The target is the PTS lactose/cellobiose transporter subunit IIA from Bacillota.

Target sequence: MSEKVVQSAMAIILHAGDARVACKEALDAIAESDFVRAEEKLKEAQGKITEAHKVQTDAIQGETRGEESEYSLLFAHAQDTLMTIYSEINIAKQMFKIMKAFNARLAALEK

Starting minibinder sequence: NSEEKLKKLYKMMPRPTKEALKIIKRAKKIIKNSSSEDDRRKAKETIIKAALELIIKLDAAADKINN

Predicted structure:
Amino acid sequence: MSEKVVQSAMAIILHAGDARVACKEALDAIAESDFVRAEEKLKEAQGKITEAHKVQTDAIQGETRGEESEYSLLFAHAQDTLMTIYSEINIAKQMFKIMKAFNARLAALEK
Amino acid sequence: NSEEKLKKLYKMMPRPTKEALKIIKRAKKIIKNSSSEDDRRKAKETIIKAALELIIKLDAAADKINN
Repeated sequence: MSEKVVQSAMAIILHAGDARVACKEALDAIAESDFVRAEEKLKEAQGKITEAHKVQTDAIQGETRGEESEYSLLFAHAQDTLMTIYSEINIAKQMFKIMKAFNARLAALEK
Repeated sequence: NSEEKLKKLYKMMPRPTKEALKIIKRAKKIIKNSSSEDDRRKAKETIIKAALELIIKLDAAADKINN
């Protein structure tokens, strides 16, 4: 096992965490009814999670030649982190749709 | 940006990574060379523990950089 394996896991976890920050910003924008900024931040979060997926895919093929136990543990953790944040983004996308529809109904009532 | 954040993470992690890999390298020699099933089992547990401790440090460093 090499520093390359550890660096790949670092990159996956960092990019996924960066996506989580953008996702939190999208949720804050939803709470403020700023749906333009919310959509921009959701697109940003999706782009960062896609970046993490690319690193994971490349690392899997390169790391099957190393020691299996520590390789498996590092990338299992990185994959769990990635999938957790991916799920958070999907939930945030649904919250965007729900709150946008709700806001439109409130606006119709105020007329 | 992502590249600057990644460079910061790479600067924070060389020592914890080197420490973990040293422990793992030693444990792998025991697994390869020992005739004792108990010693090999304990060495495998050592590898898992070292990897988990490195993961904890990595998560903390990444969180610090992202927040």

All structures and outcomes here come from computation, and none reflects a measured affinity.

## Design 1: Y10I/K28L/I55V

Y10I/K28L/I55V is predicted to bind worse than the starting design, which remains the running best. In the starting binder, Y10 on helix 1 lies against target Q7 and M10, K28 pairs with target E70, and I55 on helix 2 nestles against target L73, L74 and H77. Smaller side chains at 10 and 55 may leave gaps, but the variant cannot be placed reliably, so its contacts are unknown.

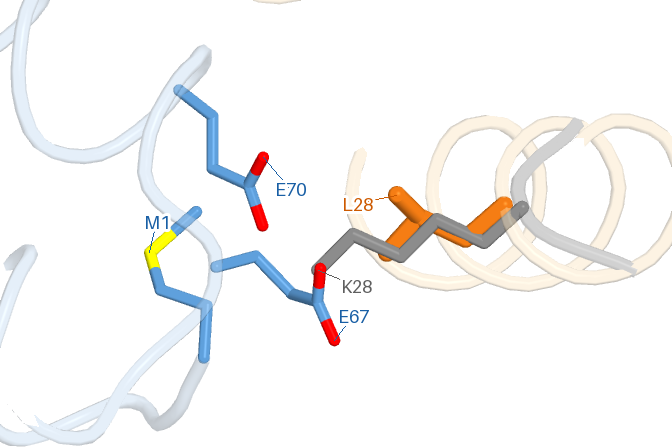
K28L overlaid on the earlier pose, with the old side chain gray, the new one orange, and target M1, E67 and E70 blue. Each close-up shows one of several predicted models, with close polar atoms joined by dashes; only those that persist from model to model count as bonds in the text.

## Design 2: A62Y/N66H

With A62Y/N66H, predicted binding worsens. Near the end of binder helix 2, A62 only grazes target I13 and L14, while N66 hydrogen-bonds to the L14 backbone. Tyrosine may be too bulky, or histidine may miss that bond; the modelled complex is too uncertain to tell.

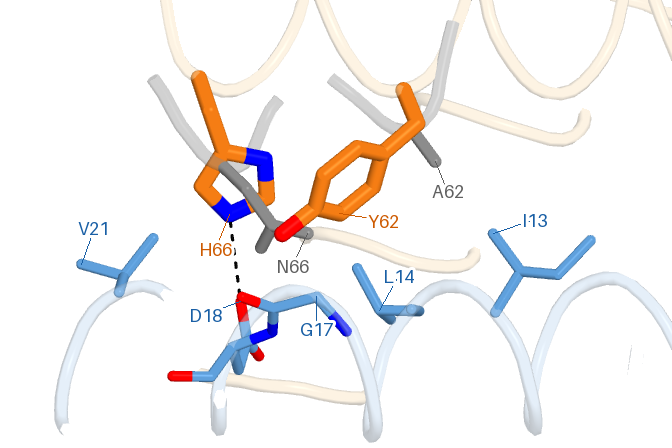
A62Y and N66H beside target I13, L14, G17, D18 and V21.

## Design 3: Y10R/N33D/I48T

Y10R/N33D/I48T is predicted to bind about as well as the running best and is not kept. Arginine at binder position 10 gives up tyrosine's contact with target M10 but gains a hydrogen bond to Q7. The smaller T48 only brushes target L73, where isoleucine makes firm contact, and position 33 has no steady partner either way. Gains and losses may cancel.

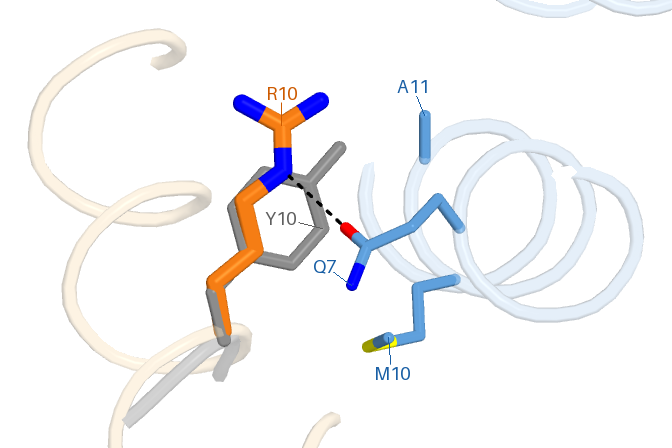
Y10R with target Q7, M10 and A11.

## Design 4: S2A/L6F/L21M

The model expects S2A/L6F/L21M to bind worse. Along binder helix 1, S2 hydrogen-bonds to target D18, L6 rests on target A11 and L14, and L21 skims target E3. Alanine lacks serine's hydroxyl and phenylalanine needs more room than leucine, but without a dependable pose no single substitution can be blamed.

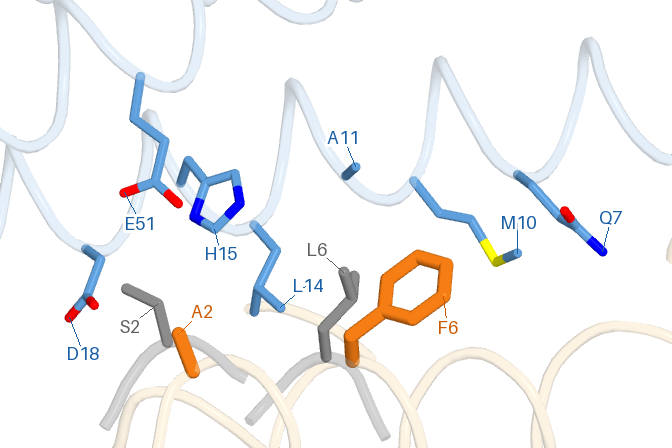
L6F and S2A among target residues including A11, L14, D18 and E51.

## Design 5: K5E

K5E alone is predicted to bind worse. The original lysine on binder helix 1 lays its hydrocarbon stem on target L14 and forms a salt bridge with D18. The variant's placement is unresolved, but the likely cause is charge reversal, which turns attraction to D18 into repulsion.

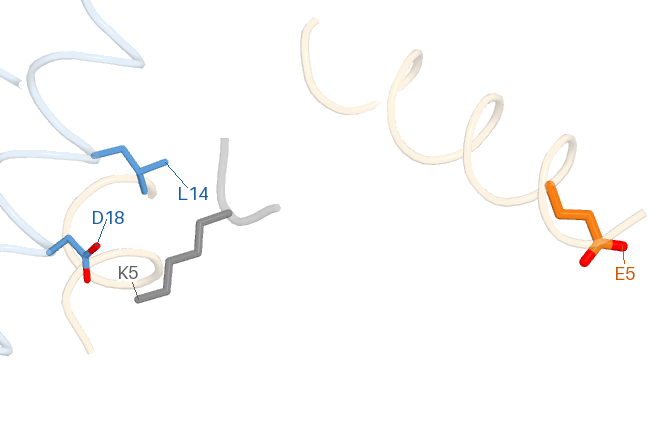
K5E superimposed on the earlier pose, near target L14 and D18.

## Design 6: L6I/D59L

For L6I/D59L, the prediction is worse binding. D59 on binder helix 2 both touches and hydrogen-bonds to target H77, and a leucine side chain cannot supply that bond. Isoleucine at binder position 6 also reshapes the side chain facing target A11 and L14. Either could matter, as no credible complex emerges.

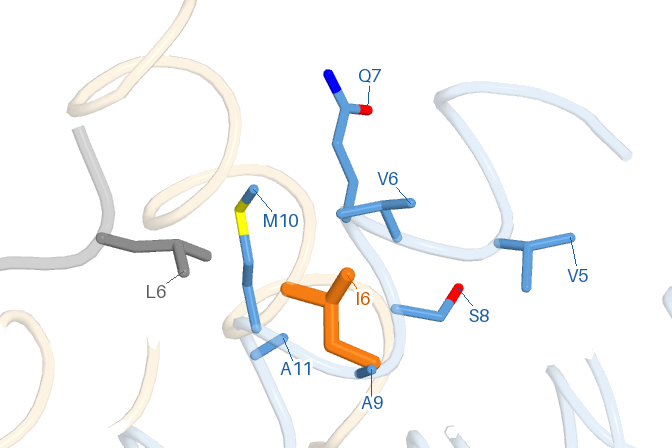
L6I laid onto the earlier pose, alongside target V5 through A11.

## Design 7: L6K/K28Y/L52F

L6K/K28Y/L52F is expected to bind worse. It puts a charge where binder L6 meets nonpolar target A11 and L14, and adds rings where binder K28 meets target E70 and binder L52 meets target L73. Burying a charge is a plausible cost, though the new contacts cannot be established.

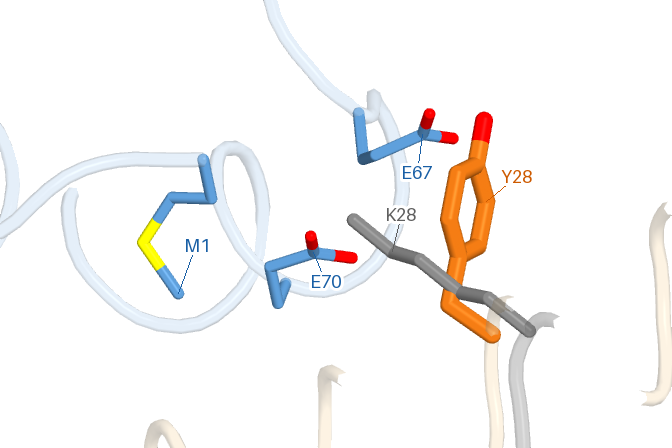
K28Y overlaid on the earlier pose, with target M1, E67 and E70.

## Design 8: L9V/I48G

Predicted binding is worse after L9V/I48G. Binder L9 covers target M10 and L14, and binder I48 leans on target L73. Both substitutions remove hydrophobic surface, and glycine may also loosen helix 2, although there is no trustworthy pose to confirm either effect.

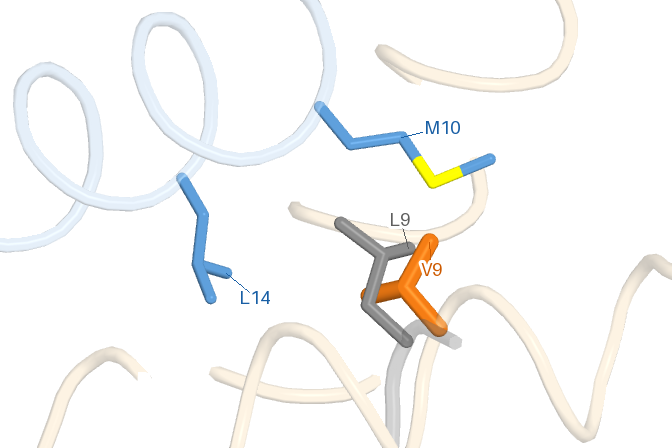
L9V mapped onto the earlier pose, facing target M10 and L14.

## Design 9: I47M/I55R/A62L

I47M/I55R/A62L is predicted to bind worse. On binder helix 2, I47 contacts target E70, I55 sits against target L73, L74 and H77, and A62 lies near target I13 and L14. Arginine seems poorly suited to the largely nonpolar site around position 55, but it is not tested alone and the variant's position is uncertain.

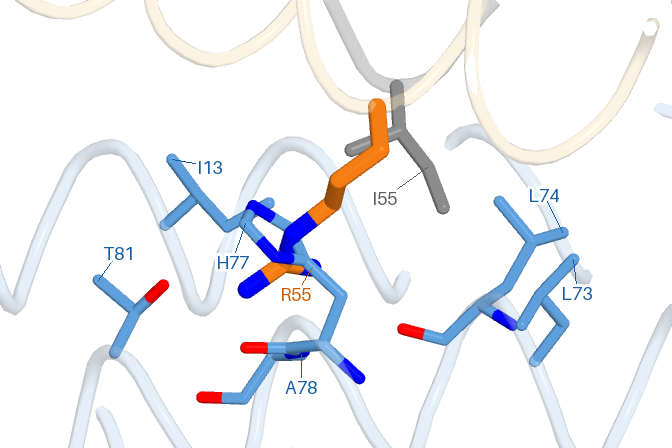
I55R set onto the earlier pose, amid target residues including L73, L74 and H77.

## Design 10: I24F/D59G

I24F/D59G gives worse predicted binding, so the starting design is still the running best. A ring replaces binder I24 beside target E70, and glycine removes the binder side chain that bonds to target H77. Crowding, the missing bond or a more flexible helix could contribute; the model settles on no clear arrangement.

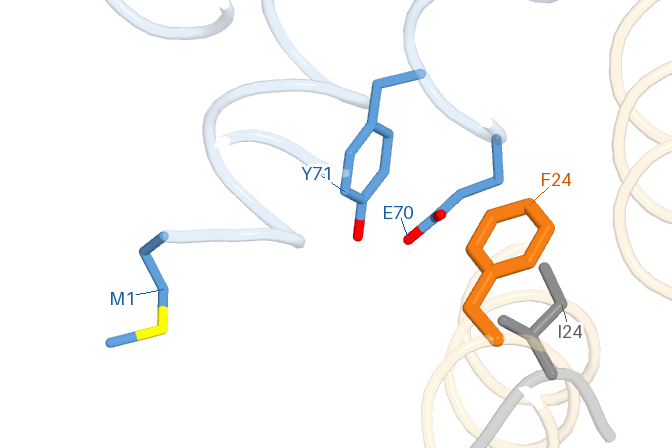
I24F near target M1, E70 and Y71.

## Design 11: Y10R/K28E

Y10R/K28E is predicted to bind far better and becomes the running best. Binder R10 hydrogen-bonds to target Q7 while retaining contact with M10. Binder E28 exchanges the salt bridge to target E70 for a hydrogen bond to the target's M1 backbone, and binder I24 likewise switches from E70 to M1.

Engaging the target's amino terminus may outweigh the like charge of nearby E70. Y10R brings no net gain in design 3, which hints at a role for K28E, but neither substitution is isolated.

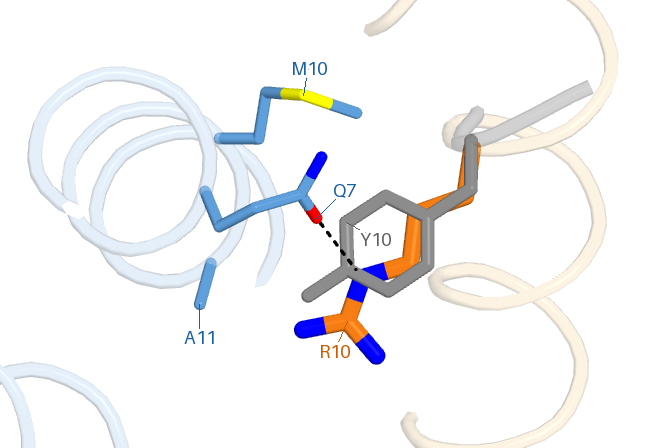
Y10R against target Q7, M10 and A11.

## Design 12: A51Q

Adding A51Q yields better predicted binding, and it is carried forward. Alanine at this site on binder helix 2 reaches only target L73. Glutamine touches target M1 as well and hydrogen-bonds to the backbone of L73 and L74, so the gain probably comes from an amide long enough to reach those groups. Binder L52 also takes over from I48 in packing against target L73.

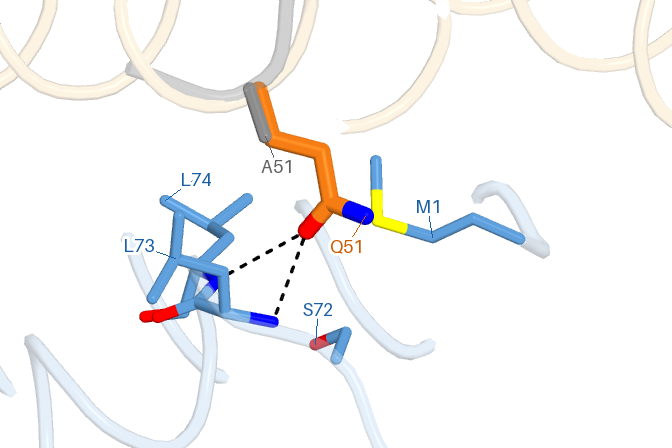
A51Q with target M1, S72, L73 and L74.

## Design 13: D39E/L58I

D39E/L58I is predicted to bind better and is the new running best. On binder helix 2, I58 keeps leucine's contacts with target M10 and I13 and adds L74. Binder A62 settles onto target L14, while binder S2 loses its bond to target D18. Position 39 has no steady target contact, so a closer fit at 58 is the likelier, though unproven, explanation.

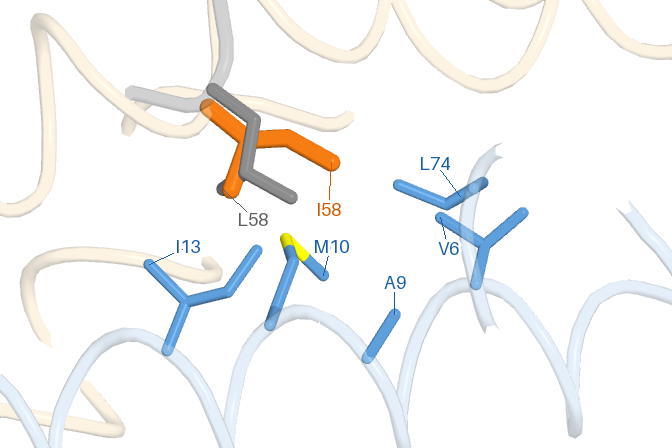
L58I surrounded by target V6, A9, M10, I13 and L74.

## Design 14: D59L/N66M

The prediction for D59L/N66M is far worse binding. Binder L59 lies against target I13 and H77, and binder M66 spreads across target L14, G17, D18 and V21, but the hydrogen bonds to H77 and the L14 backbone disappear.

Binder Q51 also loses its bond to target L74, and binder I58 and A62 part from target I13 and L14, respectively. Binder S2 gains bonds to target D18 and K48. Apparently neither these nor the added nonpolar contact can replace the polar anchors of helix 2.

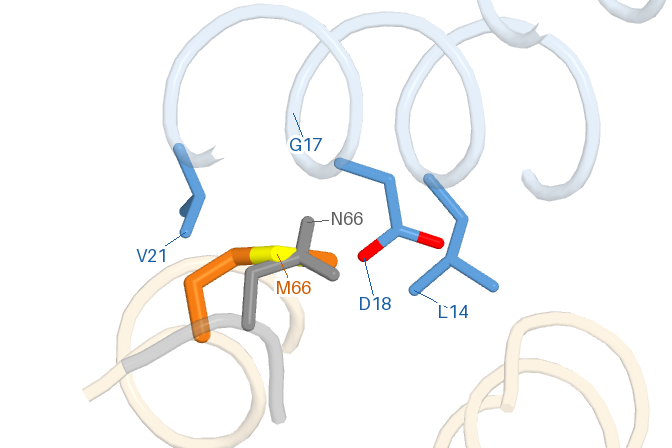
N66M beside target L14, G17, D18 and V21.

## Design 15: L9V/D59T/I65F

L9V/D59T/I65F is expected to bind far worse. It shortens binder L9 over target M10 and L14, removes the carboxylate facing target H77, and enlarges binder I65 beside target L14. No reliable pose separates these effects, though L9V and the loss of D59 both feature in earlier setbacks.

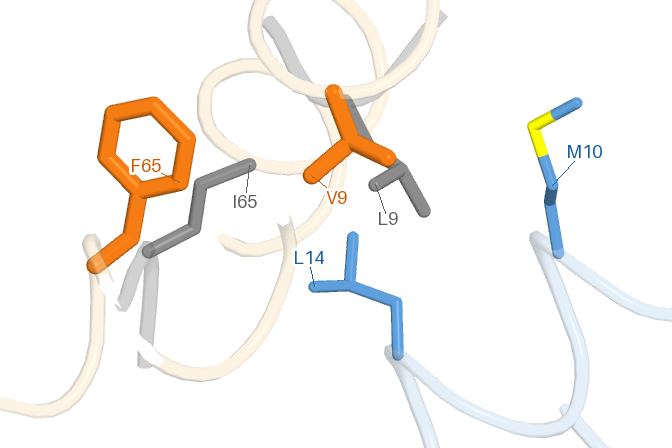
L9V and I65F with target M10 and L14.

## Design 16: I65V

I65V leaves predicted binding essentially unchanged and is not adopted. At the tip of binder helix 2, valine contacts target L14 as isoleucine does, suggesting that the extra carbon contributes little.

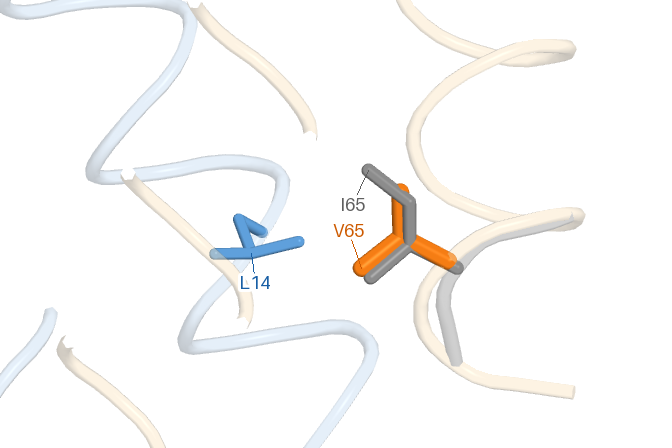
I65V next to target L14.

## Design 17: L6F/D59V

With L6F/D59V, the binder is predicted to bind far worse. Its F6 adds target M10 to the contacts with A11 and L14, and its I48 regains target L73. However, binder V59 only grazes target I13 and H77, with no hydrogen bond, and binder R10 loses its bond to target Q7. Extra packing again seems a poor trade for polar contacts.

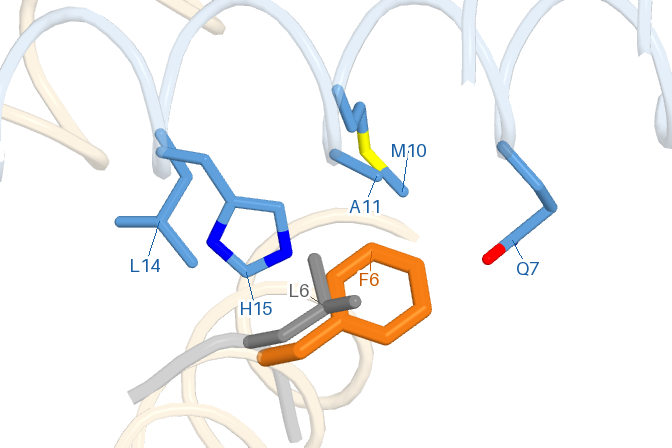
L6F among target Q7, M10, A11, L14 and H15.

## Design 18: K5V/D59T

K5V/D59T makes predicted binding far worse. It removes the lysine that pairs with target D18 and the aspartate that bonds to target H77. The variant cannot be positioned with confidence, plausibly because each binder helix loses a polar anchor.

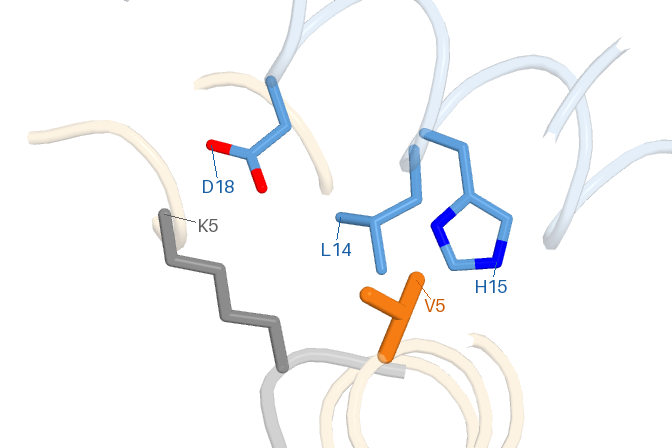
K5V superimposed on the earlier pose, near target L14, H15 and D18.

## Design 19: T17V/I48T/I65V

T17V/I48T/I65V is predicted to bind better and is kept. Binder position 17 still rests on target V6, 48 still brushes target L73, and 65 still meets target L14, so the contacts do not explain the gain. I65V is neutral alone, which points toward the other substitutions. Replacing the hydroxyl of T17 with a methyl may suit nonpolar V6.

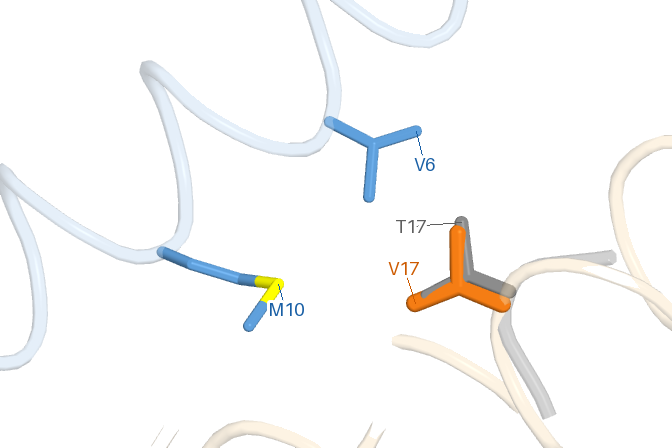
T17V with target V6 and M10.

## What the predictions favor

Design 19 is the overall best. It carries Y10R/T17V/K28E/D39E/I48T/A51Q/L58I/I65V and is predicted to bind far better than the start, with a confidently modelled interface.

Final sequence: NSEEKLKKLRKMMPRPVKEALKIIKRAEKIIKNSSSEDERRKAKETITKAQLELIIKIDAAADKVNN

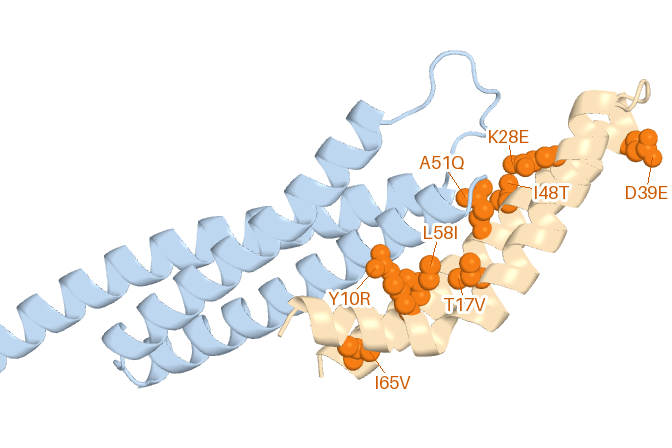
The final complex, with the target pale blue, the binder pale orange and side chains that differ from the start as orange spheres.

The predictions favor a binder face of mostly aliphatic side chains. On helix 1, L6, L9, M13, V17, L21 and I24 cover target M1, V6, M10, A11 and L14. On helix 2, L54, I55 and I58 meet target V6, M10, I13, L73 and L74, while the small A62 and V65 suffice beside target L14.

Around this face, they favor specific polar partners: lysine at binder position 5 for target D18, glutamine at 51 for the target's L73 and L74 backbone, and aspartate at 59 for target H77. Single substitutions support the first two. Every design replacing D59 is predicted to bind worse, though each has other changes. Binder R10, E28 and N66, tested only in combinations, supply hydrogen bonds to target Q7 and the backbones of M1 and L14, respectively.

The predictions argue against an acid at binder position 5 and against trading the hydrogen bonds of helix 2 for hydrophobic bulk. More tentatively, they disfavor charges at 6 or 55, a ring at 6, large residues at 62, a shorter side chain at 9, and glycine within helix 2.